The target is a conjugal transfer protein from Streptococcus, or possibly one domain of it: MNIHINSKRALKPIIENNVYEAYQNNERSLDFLVLFPITDKEASTIIDICRSYPVVLDAKWRFDSLIFTVYLKH

The starting binder was an antibody Fv: VH: QVQLQESGPGLVKPSQTLSLTCSFSGFSLSTSGIGVGWIRQPSGKGLEWLAYIWSDDYKLYNPSLKSRLTISKDTSKNQVSLKITSVTAADTAVYFCARKRDDEFDYWGQGTLVTVSS VL: DIQMTQSTSSLSASVGDRVTITCRASQRIYGILAWYQQKPGKAVKLLIYYAKELESGVPSRFSGSGSGTDYTLTISSLQQEDFATYFCQQDNQSSVTFGQGTKLEIK

A model of the two together, with the target as the first chain:
Amino acid sequence: MNIHINSKRALKPIIENNVYEAYQNNERSLDFLVLFPITDKEASTIIDICRSYPVVLDAKWRFDSLIFTVYLKH
Amino acid sequence: QVQLQESGPGLVKPSQTLSLTCSFSGFSLSTSGIGVGWIRQPSGKGLEWLAYIWSDDYKLYNPSLKSRLTISKDTSKNQVSLKITSVTAADTAVYFCARKRDDEFDYWGQGTLVTVSS
Amino acid sequence: DIQMTQSTSSLSASVGDRVTITCRASQRIYGILAWYQQKPGKAVKLLIYYAKELESGVPSRFSGSGSGTDYTLTISSLQQEDFATYFCQQDNQSSVTFGQGTKLEIK
């Protein structure tokens, strides 16, 4: 299920809120549908922030589908 | 400085149409990513969202009231209007307008009381 | 529609107390949750957005937490000016709904 993100202001708090909950529930990954344009630099910054969370294995921005995927450790 | 102010008729008879105007300053609906919404509060009760309109003219209505509501904007006048048709005593409330920023309302007016009285 | 429930309608506390107000959603709201303060004769004030983000100009004694369906607003050391009614609010892009409110009163 894609979690909708409606603004730049929502990116960090919504990703963080859902990443830790999903990890506690043994989920492997999360998809966020980003409903506004972001630049390649902004996407790279968000990827780096996501990788800094202890429970996160990796993160990828999929510009063709506007999906930001966060992969969780087991 | 962001400010919003509601104006309305004060008293409306049952079955009539209630018309409300939100006049605001300190921002413009020509700016993308913001909107204005209407919320009401009957005396001693909670908040009920009615509608919002976005800068790109996207509109969303409370599903339980949608058939009675019309929201519109006049960007050049910094005004947003709401009409509620076929009013009853249940529509007696304080009516607020508020700026919608993302998924929240960051600035609110003081509210205007509307009484529906037979 | 998503129902937002604040199970406590009224709460009594003293200046200096730590106060927690709860809000439960009828289904997951993914952290898309705001808290508001309402006082008689004053405009409603946004305190917290996206569950834990403090609005500019709001004192740091206010904080928010929660995930899934269960969310809380905490006032770490209650001040005289904090006696008010507090509402939670969700937006699921189909409707906006508020909790019924929790009135915080002087003990």
């Amino acid at each position: 299920m894609n979690i909708h993100i409606n603004s730049k202001r929502a990116l960090k708090p919504i990703i963080e809120n859902n990443v830790y909950e999903a990890y506690q529930n043994n989920e492997r990954s999360l998809d966020f549908l980003v409903l506004f344009p972001i630049t390649d630099k902004e996407a790279s910054t968000i990827i780096d922030i996501c990788r800094s969370y202890p429970v996160v294995l990796d993160a990828k921005w999929r510009f063709d589908s506007l999906i930001f995927t966060v992969y969780l450790k087991h | 400085q962001v400010q919003l102010q509601e104006s309305g008729p004060g008293l409306v008879k049952p079955s009539q149409t209630l018309s409300l105007t939100c006049s605001f300053s300190g921002f413009s609906l020509s700016t993308s990513g913001i909107g204005v919404g209407w919320i009401r509060q009957p005396s001693g009760k909670g908040l009920e969202w009615l509608a919002y309109i976005w800068s790109d003219d996207y509109k969303l209505y409370n599903p339980s009231l949608k058939s009675r509501l019309t929201i519109s904007k006049d960007t050049s006048k910094n005004q947003v209007s709401l009409k509620i048709t076929s009013v009853t005593a249940a529509d007696t409330a304080v009516y607020f307008c508020a700026r919608k920023r993302d998924d929240e309302f960051d600035y609110w007016g003081q509210g205007t009381l509307v009484t529906v009285s037979s | 529609d998503i129902q937002m429930t604040q199970s406590t309608s009224s709460l009594s506390a003293s200046v200096g107390d730590r106060v927690t107000i709860t809000c439960r959603a009828s289904q997951r709201i993914y952290g898309i949750l705001a808290w508001y303060q309402q006082k008689p004769g004053k405009a409603v004030k946004l305190l917290i957005y996206y569950a834990k983000e403090l609005e500019s100009g709001v004192p740091s004694r206010f904080s928010g937490s929660g995930s899934g369906t269960d969310y809380t607003l905490t006032i770490s050391s209650l001040q005289q000016e904090d006696f008010a009614t507090y509402f939670c609010q969700q937006d699921n892009q189909s409707s906006v709904t508020f909790g019924q409110g929790t009135k915080l009163e002087i003990k």

Numbering is sequential along each chain. Antibody residues carry VH or VL, and unprefixed residues belong to the target. The site ran from a strand at Ile3, through a loop at Asn6 and Ser7, onto the helical stretch from Arg9 to Glu21. CDR-H3 met the loop and Arg9, while VL lay along the helix. Every structure and every verdict on binding here came from calculation, not experiment. Each mutant was made from, and compared with, the best design so far, the incumbent.

## Mutant 1: VL Tyr50His

VL Tyr50, in CDR-L2, lay against Arg9, Ala10, Pro13 and Ile14. Histidine was predicted to impair binding severely, and the complex could not be modelled reliably. A smaller, more polar ring probably covered this largely apolar patch poorly.

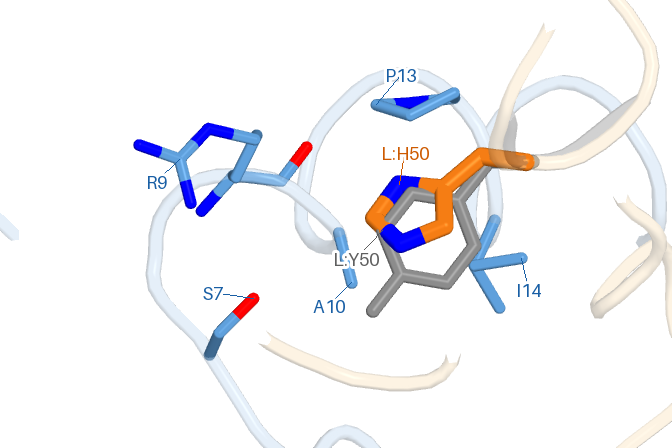
VL Tyr50His overlaid on the incumbent's pose, with the old side chain gray, the new one orange, and target residues including Arg9, Pro13 and Ile14 blue. Throughout, dashed lines are the polar contacts of just the one model drawn; a bond that most other predictions lack is treated as absent in the text.

## Mutant 2: VL Lys52Arg

VL Lys52 touched Pro13 and formed a salt bridge with Glu16. Arginine left predicted binding essentially unchanged, so lysine stayed. The bridge survived without the Pro13 contact, suggesting that charge mattered more than shape.

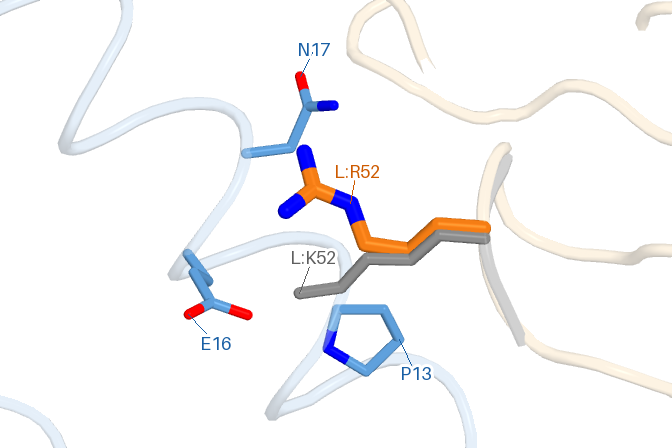
VL Lys52Arg beside Pro13, Glu16 and Asn17.

## Mutant 3: VL Tyr50Val

Valine replaced the ring that covered the helix from Arg9 to Ile14. This mutant was inferior by the score. Valine still reached Ala10, Pro13 and Ile14 but missed Arg9, and VL Gly66 lost its backbone hydrogen bond to Asn17. New contacts elsewhere with His4 and Arg9 apparently could not replace the broad aromatic face.

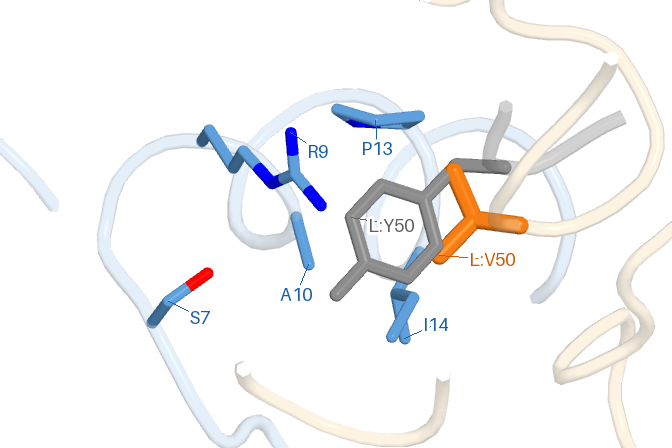
VL Tyr50Val with Arg9, Ala10, Pro13 and Ile14.

## Mutant 4: VH Arg101Tyr + VL Tyr30Asn + VL Gly31His

VH Arg101 rested against Arg9 despite their like charges. In CDR-L1, VL Tyr30 touched Ile3 and Asn18, making a backbone hydrogen bond with the latter, while VL Gly31 grazed Ile14 and Asn17. Together the changes were predicted to diminish binding sharply. No dependable structure emerged, and no single change could be blamed.

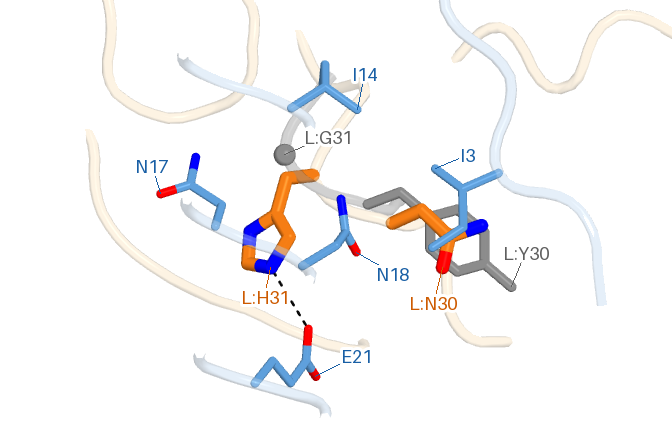
VL Tyr30Asn + VL Gly31His near Ile3, Ile14, Asn17 and Asn18.

## Mutant 5: VL Arg28Ser

VL Arg28 paired with Glu21 at one end of the site. Serine proved far inferior by the score, leaving the binding mode uncertain. Short and neutral, it could not reproduce a salt bridge that may have anchored CDR-L1.

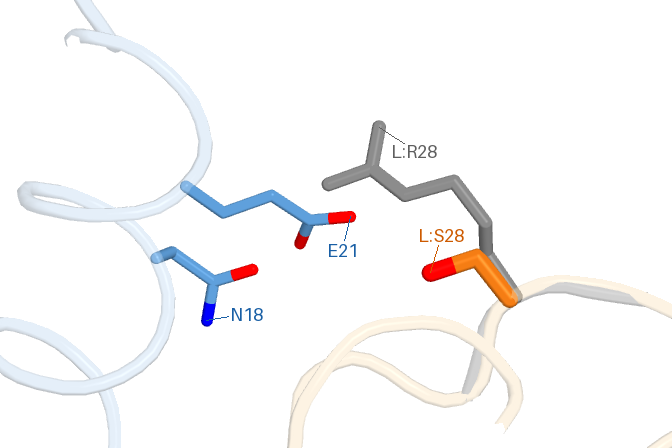
VL Arg28Ser overlaid on the incumbent's pose, near Asn18 and Glu21.

## Mutant 6: VL Tyr30Arg

Arginine replaced the tyrosine lying against Ile3 and Asn18. The change was predicted to impair binding greatly, and gave no trustworthy complex. A long, charged chain may have been ill suited beside apolar Ile3.

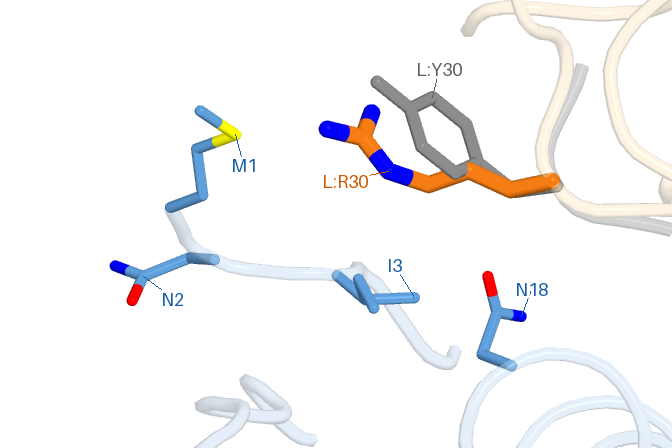
VL Tyr30Arg with Met1, Asn2, Ile3 and Asn18.

## Mutant 7: VH Asp103Trp

VH Asp103, in CDR-H3, hydrogen-bonded to Asn6. With tryptophan, the Fv was far inferior by the score and could not be placed with confidence. The bulky indole plausibly crowded the target's loop while removing a polar partner.

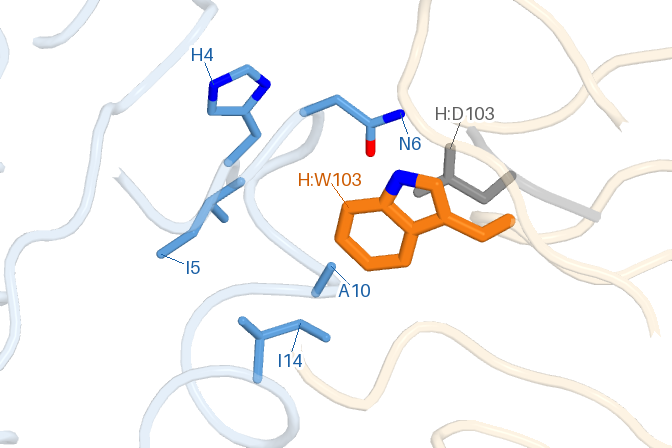
VH Asp103Trp near His4, Ile5 and Asn6.

## Mutant 8: VL Tyr49Ala

The framework residue VL Tyr49 leaned on Arg9. Trimming it to alanine was predicted to diminish binding. Alanine made no lasting contact, and although VH Glu104 and VL Glu55 gained salt bridges to Arg9, these seemed a poor substitute for the ring.

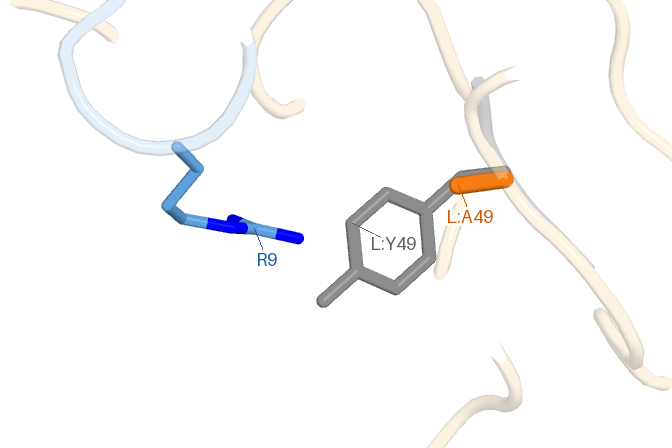
VL Tyr49Ala beside Arg9.

## Mutant 9: VH Arg101Glu + VL Lys52Asp + VL Gln93Phe

VH Arg101 adjoined Arg9, VL Lys52 engaged Pro13 and Glu16, and VL Gln93 in CDR-L3 brushed Asn6. The combination was predicted to impair binding heavily, with no convincing bound arrangement. Aspartate facing Glu16 was a likely liability, though it was never tried alone.

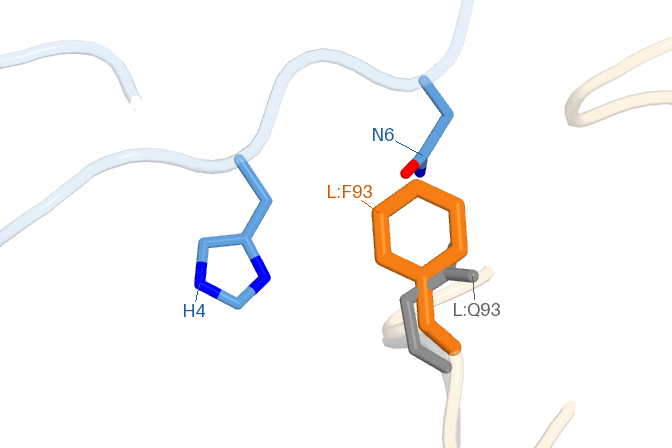
VL Gln93Phe overlaid on the incumbent's pose, near His4 and Asn6.

## Mutant 10: VH Trp54Leu

VH Trp54, in CDR-H2, had no persistent contact with the target. Leucine was predicted to improve binding, and this mutant replaced the starting design as the incumbent. Leucine did not engage the target either, so the contacts left the gain unexplained.

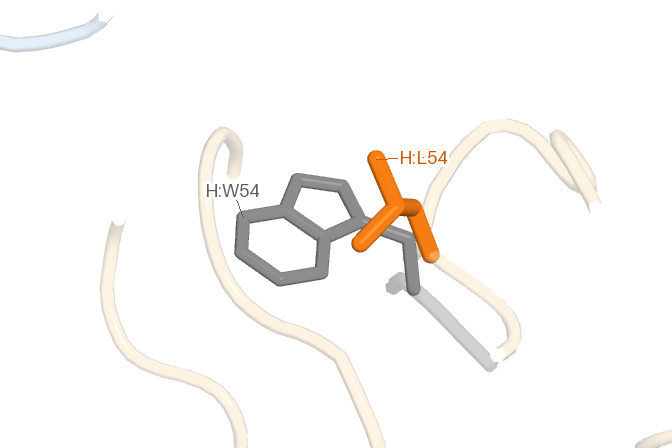
VH Trp54Leu, with no target residue near enough to show.

## Mutant 11: VL Gly31Leu + VL Ala51Leu + VL Glu53Ile

VL Gly31 skimmed Ile14 and Asn17, VL Ala51 just reached Asn17, and VL Glu53 rested on Pro13. This more hydrophobic trio was far inferior by the score. VL Leu31 pressed against Asn17 and Glu21, while the other two kept their predecessors' contacts. Polar contacts appeared elsewhere, but packing was lost between VL Tyr50 and Arg9, VL Tyr30 and Asn18, and VH Asp102 and Ser7. The added bulk may have shifted the helix in its seat.

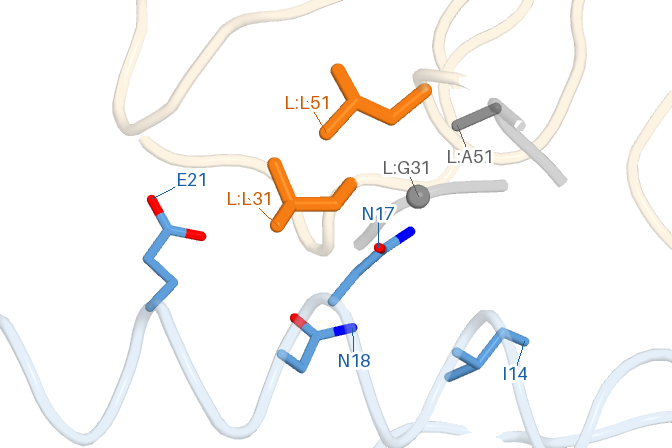
VL Gly31Leu + VL Ala51Leu with Ile14, Asn17, Asn18 and Glu21.

## Mutant 12: VH Glu104Asn + VL Tyr30Asn + VL Ile32Tyr

VH Glu104 made only glancing contact with Arg9, as did VL Ile32 with His4 and Ile14, while VL Tyr30 lay on Ile3 and Asn18. The set was predicted to boost binding, and all three changes entered the incumbent.

VL Tyr32 hydrogen-bonded to the backbone of His4 and Asn6 and nestled against Asn6, Ala10 and Ile14. VL Asn30 kept the Ile3 contact and the backbone bond with Asn18, VH Asn104 sat free of the target, and VL Ser67 now touched Glu21. The new tyrosine, whose ring and hydroxyl suit a mix of apolar side chains and exposed backbone, offered a plausible explanation, but the gain could be assigned only to the set.

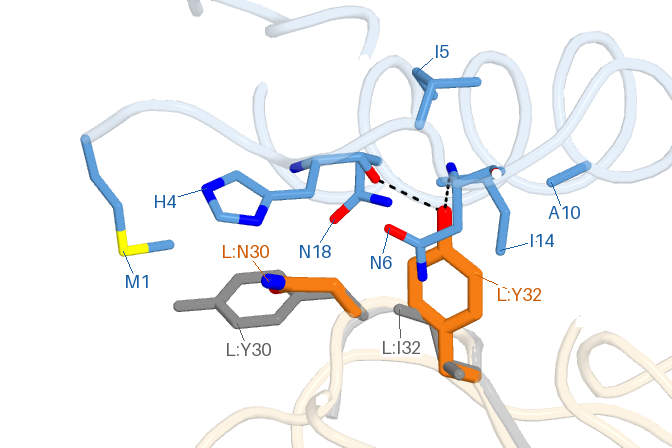
VL Tyr30Asn + VL Ile32Tyr with His4, Asn6, Ala10, Ile14 and Asn18.

## Mutant 13: VH Arg101Asp + VH Asp102Gln + VH Asp103Tyr

VH Arg101 still adjoined Arg9, VH Asp102 touched Ser7 and formed a salt bridge with Arg9, and VH Asp103 now only grazed Asn6 and Ser7. Rewriting this stretch was predicted to diminish binding drastically, and no reliable model resulted. Losing the bridge and adding bulk beside the loop may have outweighed any relief of charge repulsion.

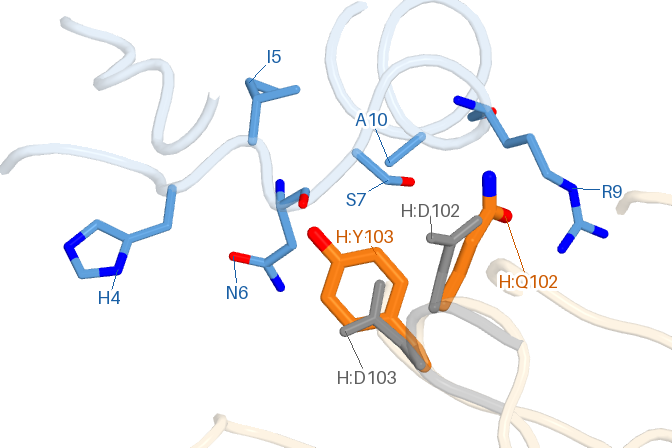
VH Asp102Gln + VH Asp103Tyr overlaid on the incumbent's pose, near Asn6, Ser7 and Arg9.

## Mutant 14: VL Arg28Tyr + VL Tyr32Ala + VL Tyr49Val

VL Arg28 held Glu21, VL Tyr32 spanned His4, Asn6, Ala10 and Ile14, and VL Tyr49 flanked Arg9. By the score, the mutant was markedly inferior, and its placement was unresolved. Several supports had presumably gone at once, in keeping with the earlier losses at VL positions 28 and 49.

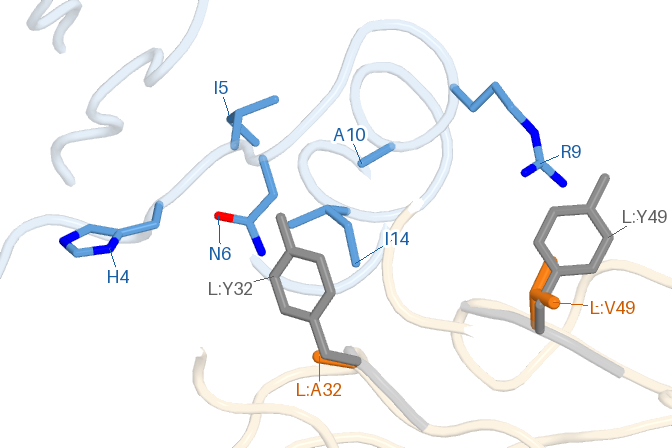
VL Tyr32Ala + VL Tyr49Val overlaid on the incumbent's pose, with His4, Asn6, Arg9 and Ile14.

## Mutant 15: VL Glu55Gln

VL Glu55, in CDR-L2, had no stable partner on the target. Its neutral counterpart was superior by the score and was kept. Glutamine found no partner either, but VL Tyr32 gained packing against His4 and VL Ser67 a hydrogen bond to Glu21. The benefit was presumably indirect, by a route the contacts did not reveal.

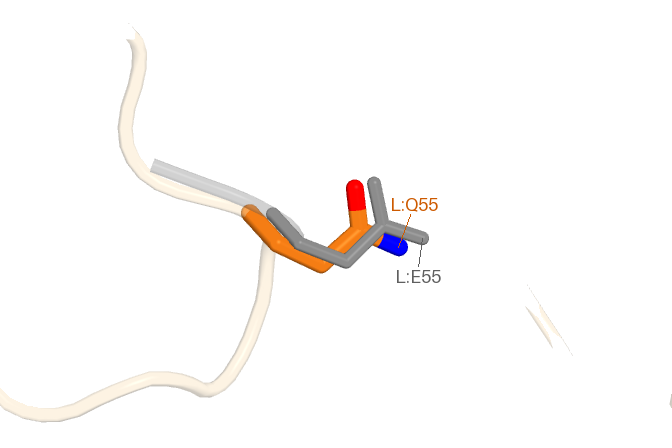
VL Glu55Gln, with no target residue close enough to appear.

## The resulting design

The best design overall was: VH: QVQLQESGPGLVKPSQTLSLTCSFSGFSLSTSGIGVGWIRQPSGKGLEWLAYILSDDYKLYNPSLKSRLTISKDTSKNQVSLKITSVTAADTAVYFCARKRDDNFDYWGQGTLVTVSS VL: DIQMTQSTSSLSASVGDRVTITCRASQRINGYLAWYQQKPGKAVKLLIYYAKELQSGVPSRFSGSGSGTDYTLTISSLQQEDFATYFCQQDNQSSVTFGQGTKLEIK

It carried VH Trp54Leu + VH Glu104Asn + VL Tyr30Asn + VL Ile32Tyr + VL Glu55Gln. It was far superior to the start by the score, and its interface was modelled with confidence.

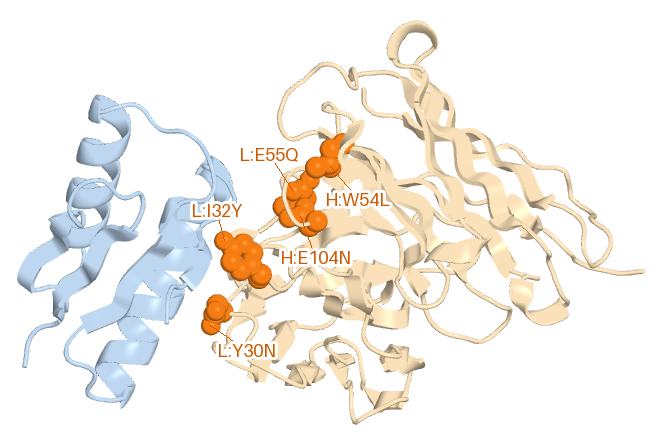
The whole final complex, with the target pale blue, the binder pale orange, and side chains that differ from the start as orange spheres.

## What this target wants

The predictions favored an aromatic center: VL Tyr50 over Arg9, Ala10, Pro13 and Ile14, VL Tyr49 against Arg9 and, on the evidence of combined changes only, VL Tyr32 linking strand, loop and helix. Around it they favored complementary charges, with VL Arg28 facing Glu21, lysine or arginine at VL 52 facing Glu16, and VH Asp102 facing Arg9. Small, polar VH Asp103 suited Asn6, and VL 30 accommodated tyrosine or, in combination, asparagine.

The models disfavored shrinking the central tyrosines, removing the salt bridges, placing arginine at VL 30 or putting a large ring at VH 103. Bulk at VL 31 was also suspect, though never tested alone. Positions without direct contact deserved attention too, since leucine at VH 54 and glutamine at VL 55 each improved predicted binding.